# Designing a minibinder for a bacterial CGGC domain

The target is a bacterial CGGC domain protein. Its site combines a proline-rich loop, a cysteine-rich loop and neighboring helices bearing charged and aromatic side chains.

Target sequence: MSKLVVVIQCDIVTKRCSGYACMNTFVNRKDTFADYPPDTRFLMMTCGCCCGAGLSAKLENLAKKLKKYGDAKENVTIHFASCIVSDSYHRPPCPFRNYMAQIIERKGYPLVHGTYISRMTEEKRKQGTYHAL

The 87-residue starting binder: GSVLKSMLKQFLKFMKQFFKRASPSETKAIKNAIKFLKKLLKSGKFSKKKLRKLAKLLEKVMKKLKKAGDDEGYEYFKSMRRFLLNQ

Modelled complex:
Amino acid sequence: MSKLVVVIQCDIVTKRCSGYACMNTFVNRKDTFADYPPDTRFLMMTCGCCCGAGLSAKLENLAKKLKKYGDAKENVTIHFASCIVSDSYHRPPCPFRNYMAQIIERKGYPLVHGTYISRMTEEKRKQGTYHAL
Amino acid sequence: GSVLKSMLKQFLKFMKQFFKRASPSETKAIKNAIKFLKKLLKSGKFSKKKLRKLAKLLEKVMKKLKKAGDDEGYEYFKSMRRFLLNQ
């Protein structure tokens, strides 16, 4: 079974965000997705509820579905969407991201911090004045 | 436990960053929450009474954010308040 990328979006942000940028960036193998093989599969979900309240249950469901359909956890890499990890003009990164990362680690998944890289964040990184993590 | 302290430290960073972008109507309430959380972390003693006081300070921020129409900010502070009250 080919690799599966799972993007976790902030539950709050999905009320206004379509997720298109995360999907389009993956399809074009840009930014944090640059090194994934062409046959890599894609799944998007929310964190469920802040403070990790929903994330553990969602990851348990994912593991059950992987097993049911003959897939393996070893094929999965989880990405926090940039809405969780990036400092934007309008709001800082999710304050619960470190706790959610611990939950993901305990469930046995590798975690990549970010999806697309915004043009403004990239400019600040080149200047050495900004770090998303 | 260690989860609580780690969460409080992360939320302090969040509030400091949020403060830089807050509207004038919100800055006093956020500044008060930051001051109290700094003292709480320095003391290292996270009694239920002190967590409830922090929750009340976050509620004041929530009211300002709701009035200003910042629904996303409101939800982050509401979520942290709920976390504190469940400790």

All structures and binding changes here are computed predictions, not measurements. The binder meets the site with helices 1 and 4. Each round alters the working design, the best so far, and mutations carry forward only where stated.

## Round 1: D71R

What does reversing a charge on helix 4 do?

D71R gives a predicted gain and is kept. Asp71 had no steady partner, whereas Arg71 hydrogen-bonds to the target's Ile12 backbone and lies against its Lys15. Longer reach probably helps.

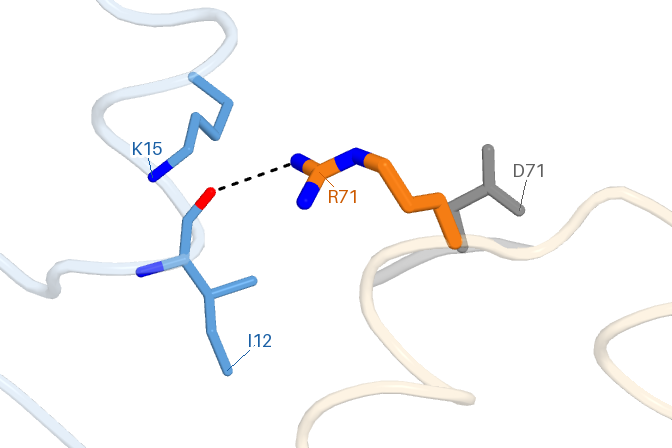
D71R beside target Ile12 and Lys15, with old side chains gray, new ones orange and target residues blue. In every panel, a dashed line is a polar contact in that particular model; the discussion ignores those that don't recur across predictions.

## Round 2: V3F, F11Y, E75I, Y76S

How do four mutations across both helices fare?

The variant ranks far lower, with no reliable pose. Binder Phe11 and Tyr76 both covered target Pro95, so adding a hydroxyl to one and shortening the other may spoil nonpolar packing, though no mutation is isolated.

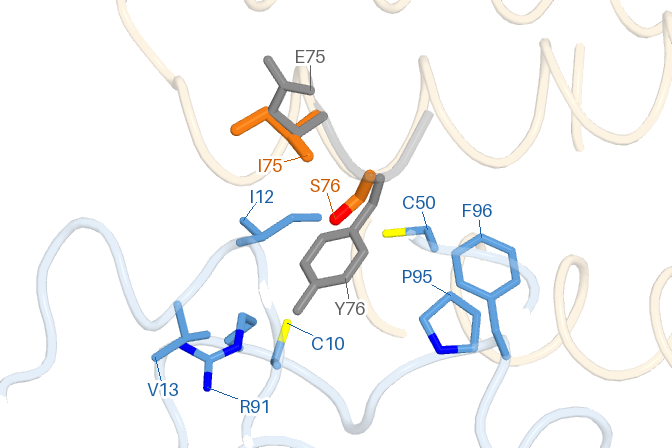
Y76S and E75I, overlaid on the earlier pose, near target Ile12, Pro95 and Phe96.

## Round 3: Q17I

What if position 17 on helix 1 turns nonpolar?

Computed binding holds about level. Isoleucine keeps glutamine's contact with target Pro92 but cannot hydrogen-bond to target Asp87, suggesting that bond is dispensable.

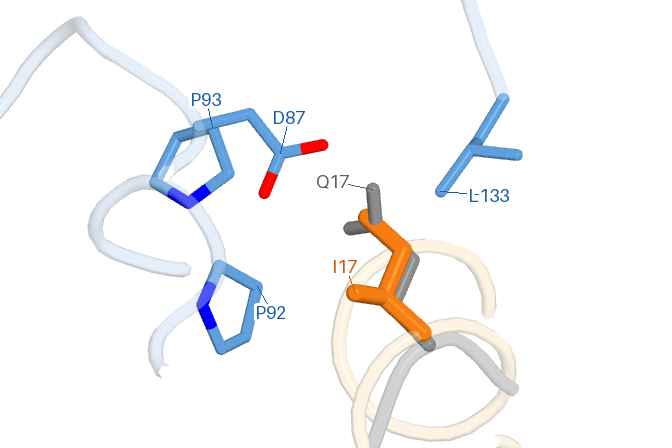
Q17I near target Asp87 and Pro92.

## Round 4: M7I, F14Y, Q17E, R21K

How do these substitutions along helix 1 combine?

They make a poorer predicted binder. Ile7 loses methionine's contacts with target Cys51 and Phe96, while Tyr14 preserves the ring's packing. Glu17 gives up the bond to target Asp87, and Lys21 loses arginine's bond to the target's His90 backbone. Any of these losses could contribute.

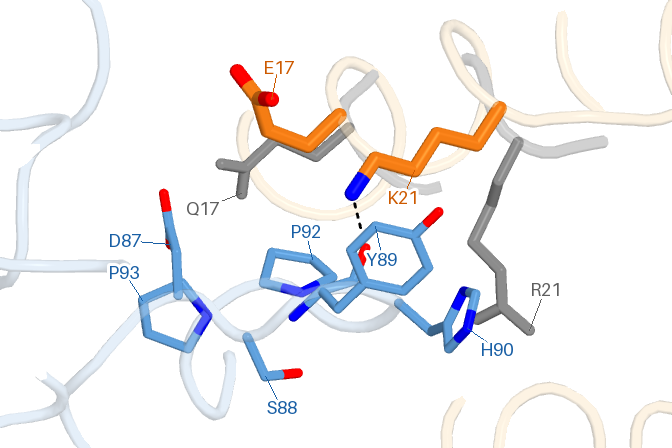
R21K and Q17E near target Asp87, His90 and Pro92.

## Round 5: Q10R, R71N

What follows if helix 1 gains an arginine and helix 4 loses one?

Computed binding goes down sharply. Arg10 loses glutamine's hydrogen bond to target Asn98 and approaches the like-charged target Arg97. Asn71 no longer reaches the target. Repulsion and lost contact are both plausible causes.

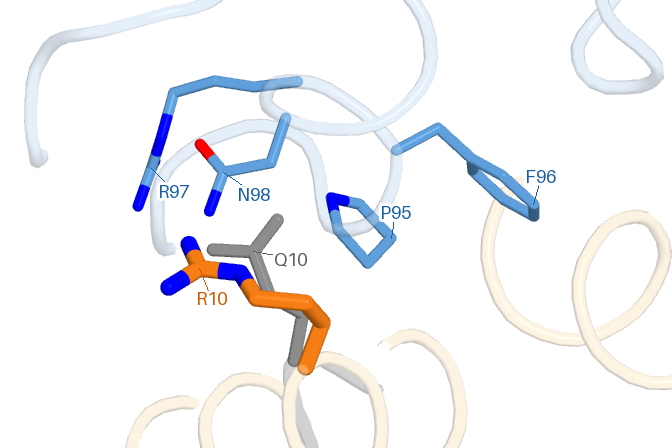
Q10R near target Arg97 and Asn98.

## Round 6: F14L

How does leucine compare with phenylalanine on helix 1?

F14L is expected to be a much weaker binder, and its placement becomes uncertain. Phe14 rested on target Pro92 and Pro95. Aromatic faces stack well on prolines, which branched leucine probably cannot match.

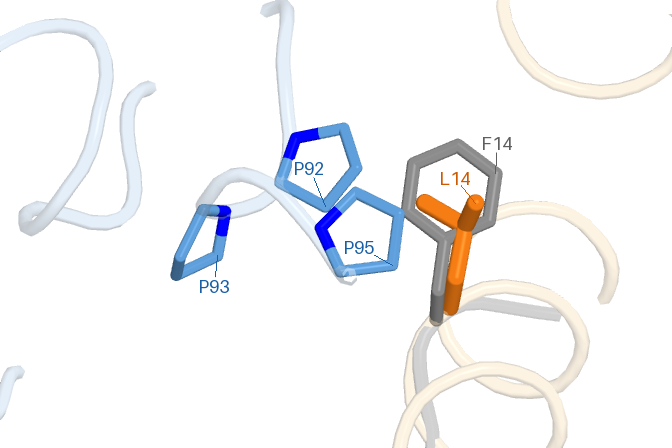
F14L beside target Pro92 and Pro95.

## Round 7: F14Y

And what about tyrosine there?

The prediction is essentially unchanged. Tyr14 covers the same target prolines, supporting the inference that the ring is what matters.

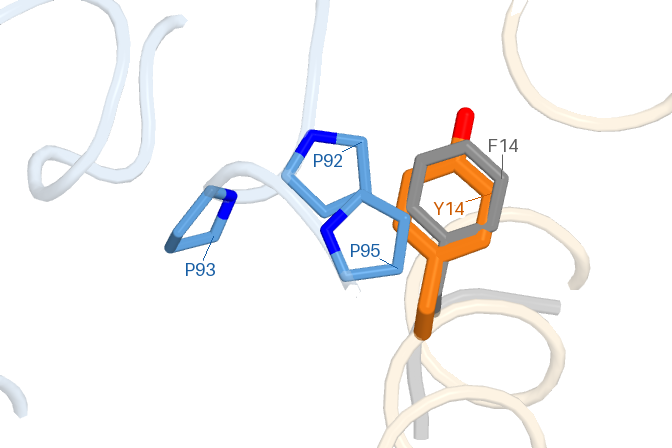
F14Y beside target Pro92 and Pro95.

## Round 8: V3Y, S79Q

What does a larger side chain on each helix do?

The pair brings a large predicted loss. Tyr3 keeps valine's contact with target Tyr99 and adds a hydrogen bond to target Arg106. However, target Phe96 loses contact with both position 79 and binder Phe11, which may outweigh that addition.

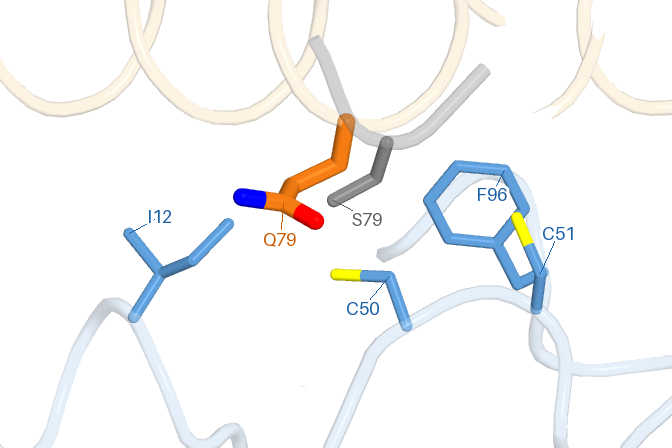
S79Q near target Cys50 and Phe96.

## Round 9: G73N, Y76M

How do these nearby helix 4 mutations fare?

The variant ranks higher and becomes the working design. Asn73 hydrogen-bonds to the target's His90 backbone, where glycine made no steady contact. Met76 stays on target Ile12 and Pro95 while trading tyrosine's contacts with Cys10 and Arg91 for Cys50 and Phe96. The new bond, methionine's flexible fit or both may help.

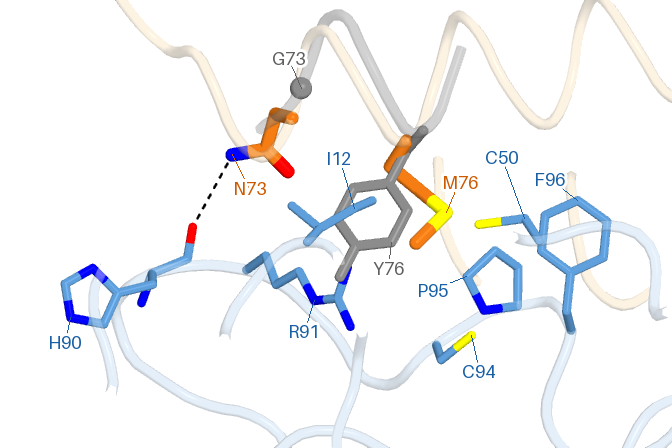
Y76M and G73N near target Ile12, His90, Pro95 and Phe96.

## Round 10: Q17K, K39R

What happens with lysine on helix 1 and arginine on helix 2?

Computed binding goes down. Lys17 touches target Pro92 as glutamine did, and position 39 stays out of contact. Binder Met76 slips off target Cys50, but the cause is unclear.

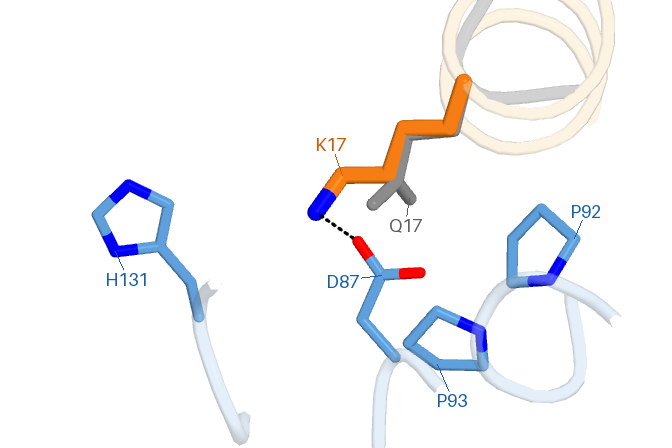
Q17K near target Asp87 and Pro92.

## Round 11: Q17K

What does that lysine do alone?

It makes a far poorer predicted binder, despite a new salt bridge to target Asp87. Binder Phe11 leaves target Phe96, and binder Met76 leaves target Ile12. The bridge may come at the expense of this packing.

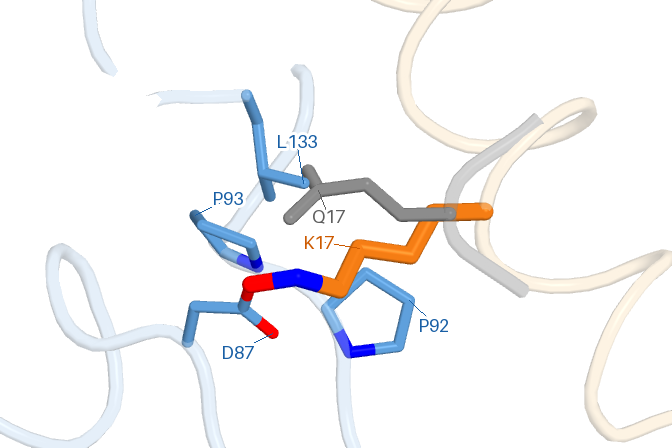
Q17K with target Asp87, Pro92 and Pro93.

## Round 12: R21K, R71I

How does replacing an arginine on each helix turn out?

The predicted loss is large. Lys21 keeps the salt bridge to target Asp87 but loses arginine's contact with Pro92 and its bond to the Arg91 backbone. Arginine's broader tip may suit this loop better. Position 71 has no steady contact before or after, though its mutation cannot be ruled out.

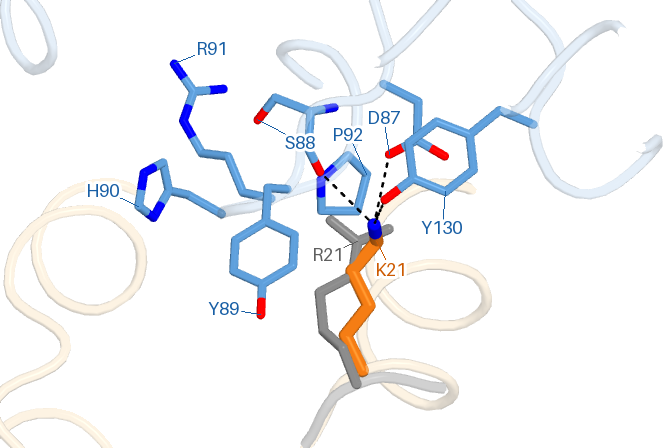
R21K near target Asp87, Ser88, Arg91 and Pro92.

## Round 13: K13E, Q17K, S23K, S79R

What comes of changing four charges together?

The result is expected to be a stronger binder, and all four carry forward. Glu13 replaces lysine's like-charge encounter with target Arg97 by a salt bridge. Arg79 bridges to target Asp11 and lies along Ile12, Cys49 and Phe96, where serine touched Cys50 and Phe96.

Lys17 remains on target Pro92, now near Arg97, and loop residue Lys23 has no steady partner. Charge matching plausibly explains the gain, but no mutation can be credited alone.

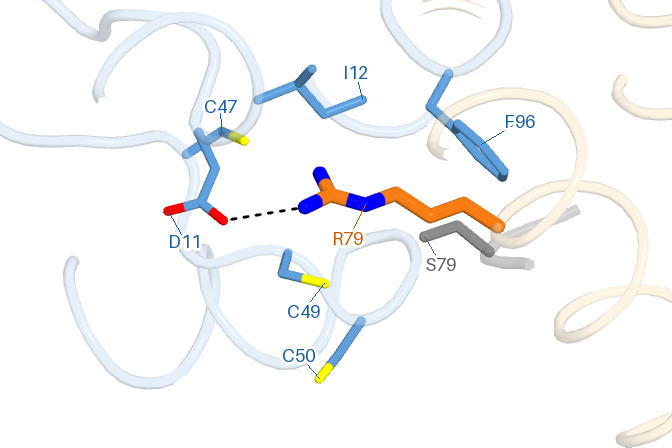
S79R near target Asp11, Ile12, Cys49 and Phe96.

## Round 14: E75M

How does methionine compare with glutamate on helix 4?

E75M ranks lower. Both side chains lie against target Ile12, so the contacts leave the loss unexplained.

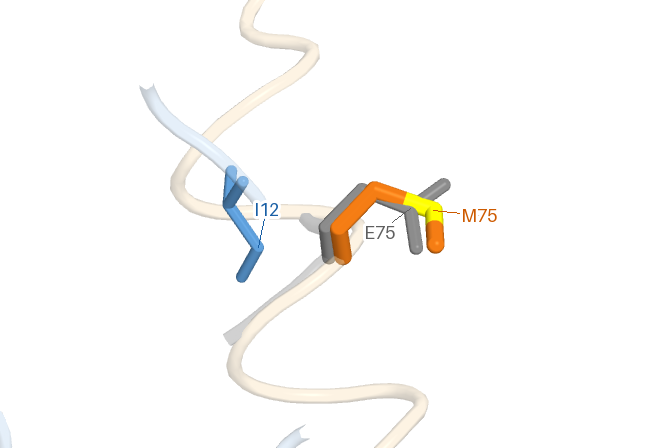
E75M beside target Ile12.

## Round 15: M76W

What does tryptophan do at position 76?

Computed binding falls steeply. Trp76 picks up target Cys10 but loses methionine's contact with Phe96, while binder Arg21 loses its salt bridge to target Asp87. The bulky, rigid ring probably shifts the interface.

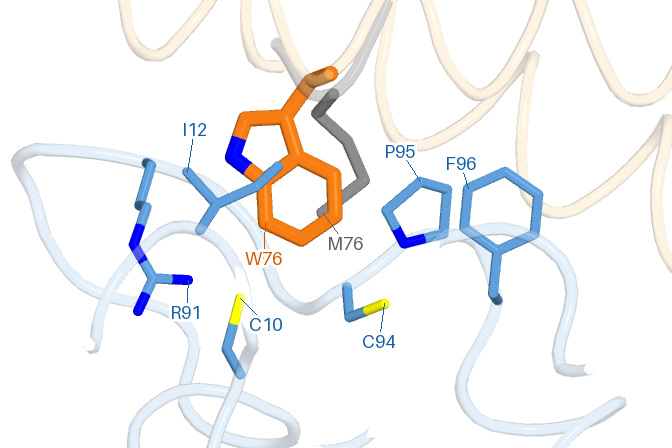
M76W near target Cys10, Ile12, Pro95 and Phe96.

## Round 16: K39R

What does the helix 2 mutation do alone?

The variant ranks about the same, consistent with neither side chain steadily touching the target.

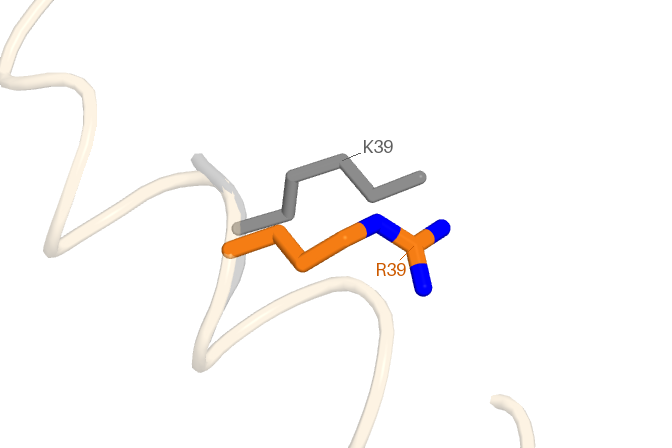
K39R, with no target residue close enough to draw.

## Round 17: E13S, K20L, M80W, F83L

How does this mix of size and charge changes fare?

It produces a large predicted loss. Ser13 drops the bridge to target Arg97, and Leu20 only grazes target Ala132. Trp80 and Leu83 keep their predecessors' partners, including target Phe96, but binder Phe11 loses that ring. Disturbed packing may contribute, though the effects cannot be separated.

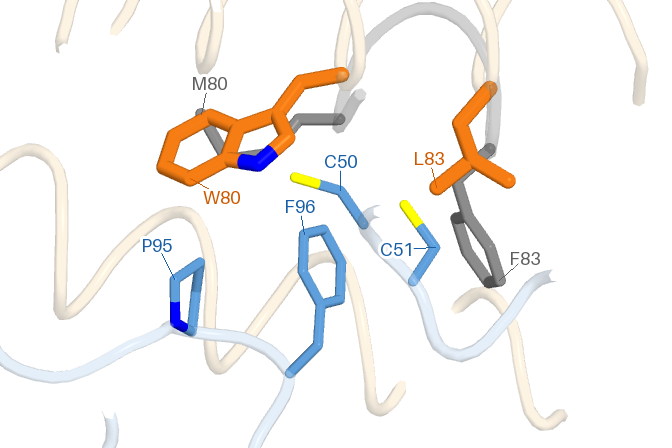
M80W and F83L near target Cys51, Pro95 and Phe96.

## Round 18: M7Q

What if position 7 on helix 1 turns polar?

Predicted binding barely moves. Gln7 stays on target Phe96 and exchanges methionine's contact with Tyr99 for a hydrogen bond to the Pro95 backbone, apparently an even trade.

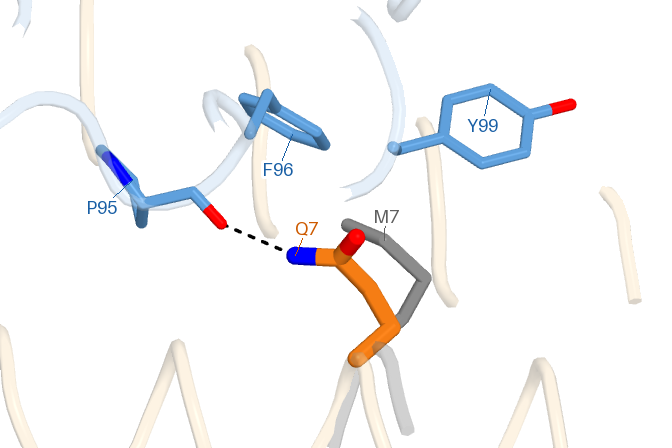
M7Q near target Pro95, Phe96 and Tyr99.

## Round 19: Q10A, E13G, E72D, R79Q

What does shortening four interface side chains do?

The ranking stays about level. Ala10 loses its bonds to target Asn98, and positions 13, 72 and 79 lose salt bridges to target Arg97, Arg91 and Asp11, respectively. Asp72 still pairs with target Arg16. The contacts do not explain this tolerance, which cautions against calling the lost bridges essential.

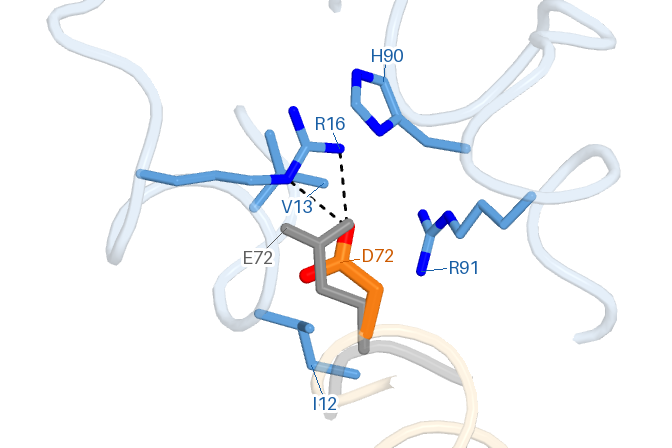
E72D near target Ile12, Arg16 and Arg91.

## What the target wants

The best design comes from round 13 and ranks far above the start, with a confidently predicted interface. It carries K13E, Q17K, S23K, D71R, G73N, Y76M and S79R.

Its sequence: GSVLKSMLKQFLEFMKKFFKRAKPSETKAIKNAIKFLKKLLKSGKFSKKKLRKLAKLLEKVMKKLKKAGDRENYEMFKRMRRFLLNQ

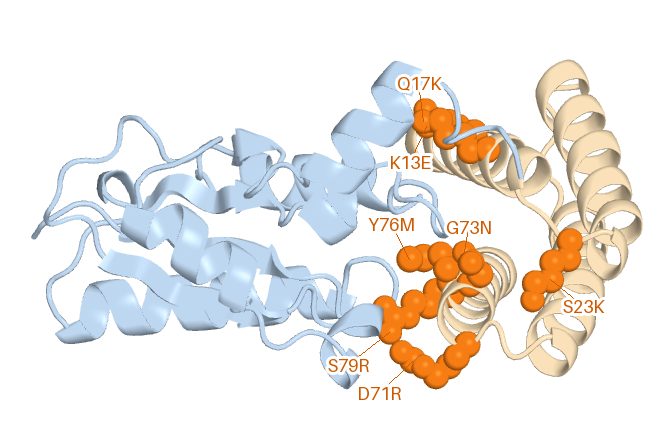
The final complex, target pale blue and binder pale orange, with side chains that differ from the start as orange spheres.

The predictions favor a nonpolar cover over target Ile12, Pro92, Pro95 and Phe96. The clearest preferences are an aromatic ring at binder position 14 and flexible methionine over tryptophan at 76. Binder Phe11, Phe18, Met80 and Phe83 complete the cover, though none is tested alone. Position 7 accepts methionine or glutamine.

Around that center, the predictions favor Arg71 reaching the target's backbone and glutamate over methionine at 75. Arg21 and Asn73, bonded to the proline-rich loop, have support only from combined mutations. Glu13, Glu72 and Arg79 complement target charges, but can be replaced together with little predicted cost.

The predictions argue against leucine at 14, tryptophan at 76, lysine introduced alone at 17 and, more tentatively, arginine at 10. Above all, they disfavor adding polar contacts while packing on target Phe96 is lost.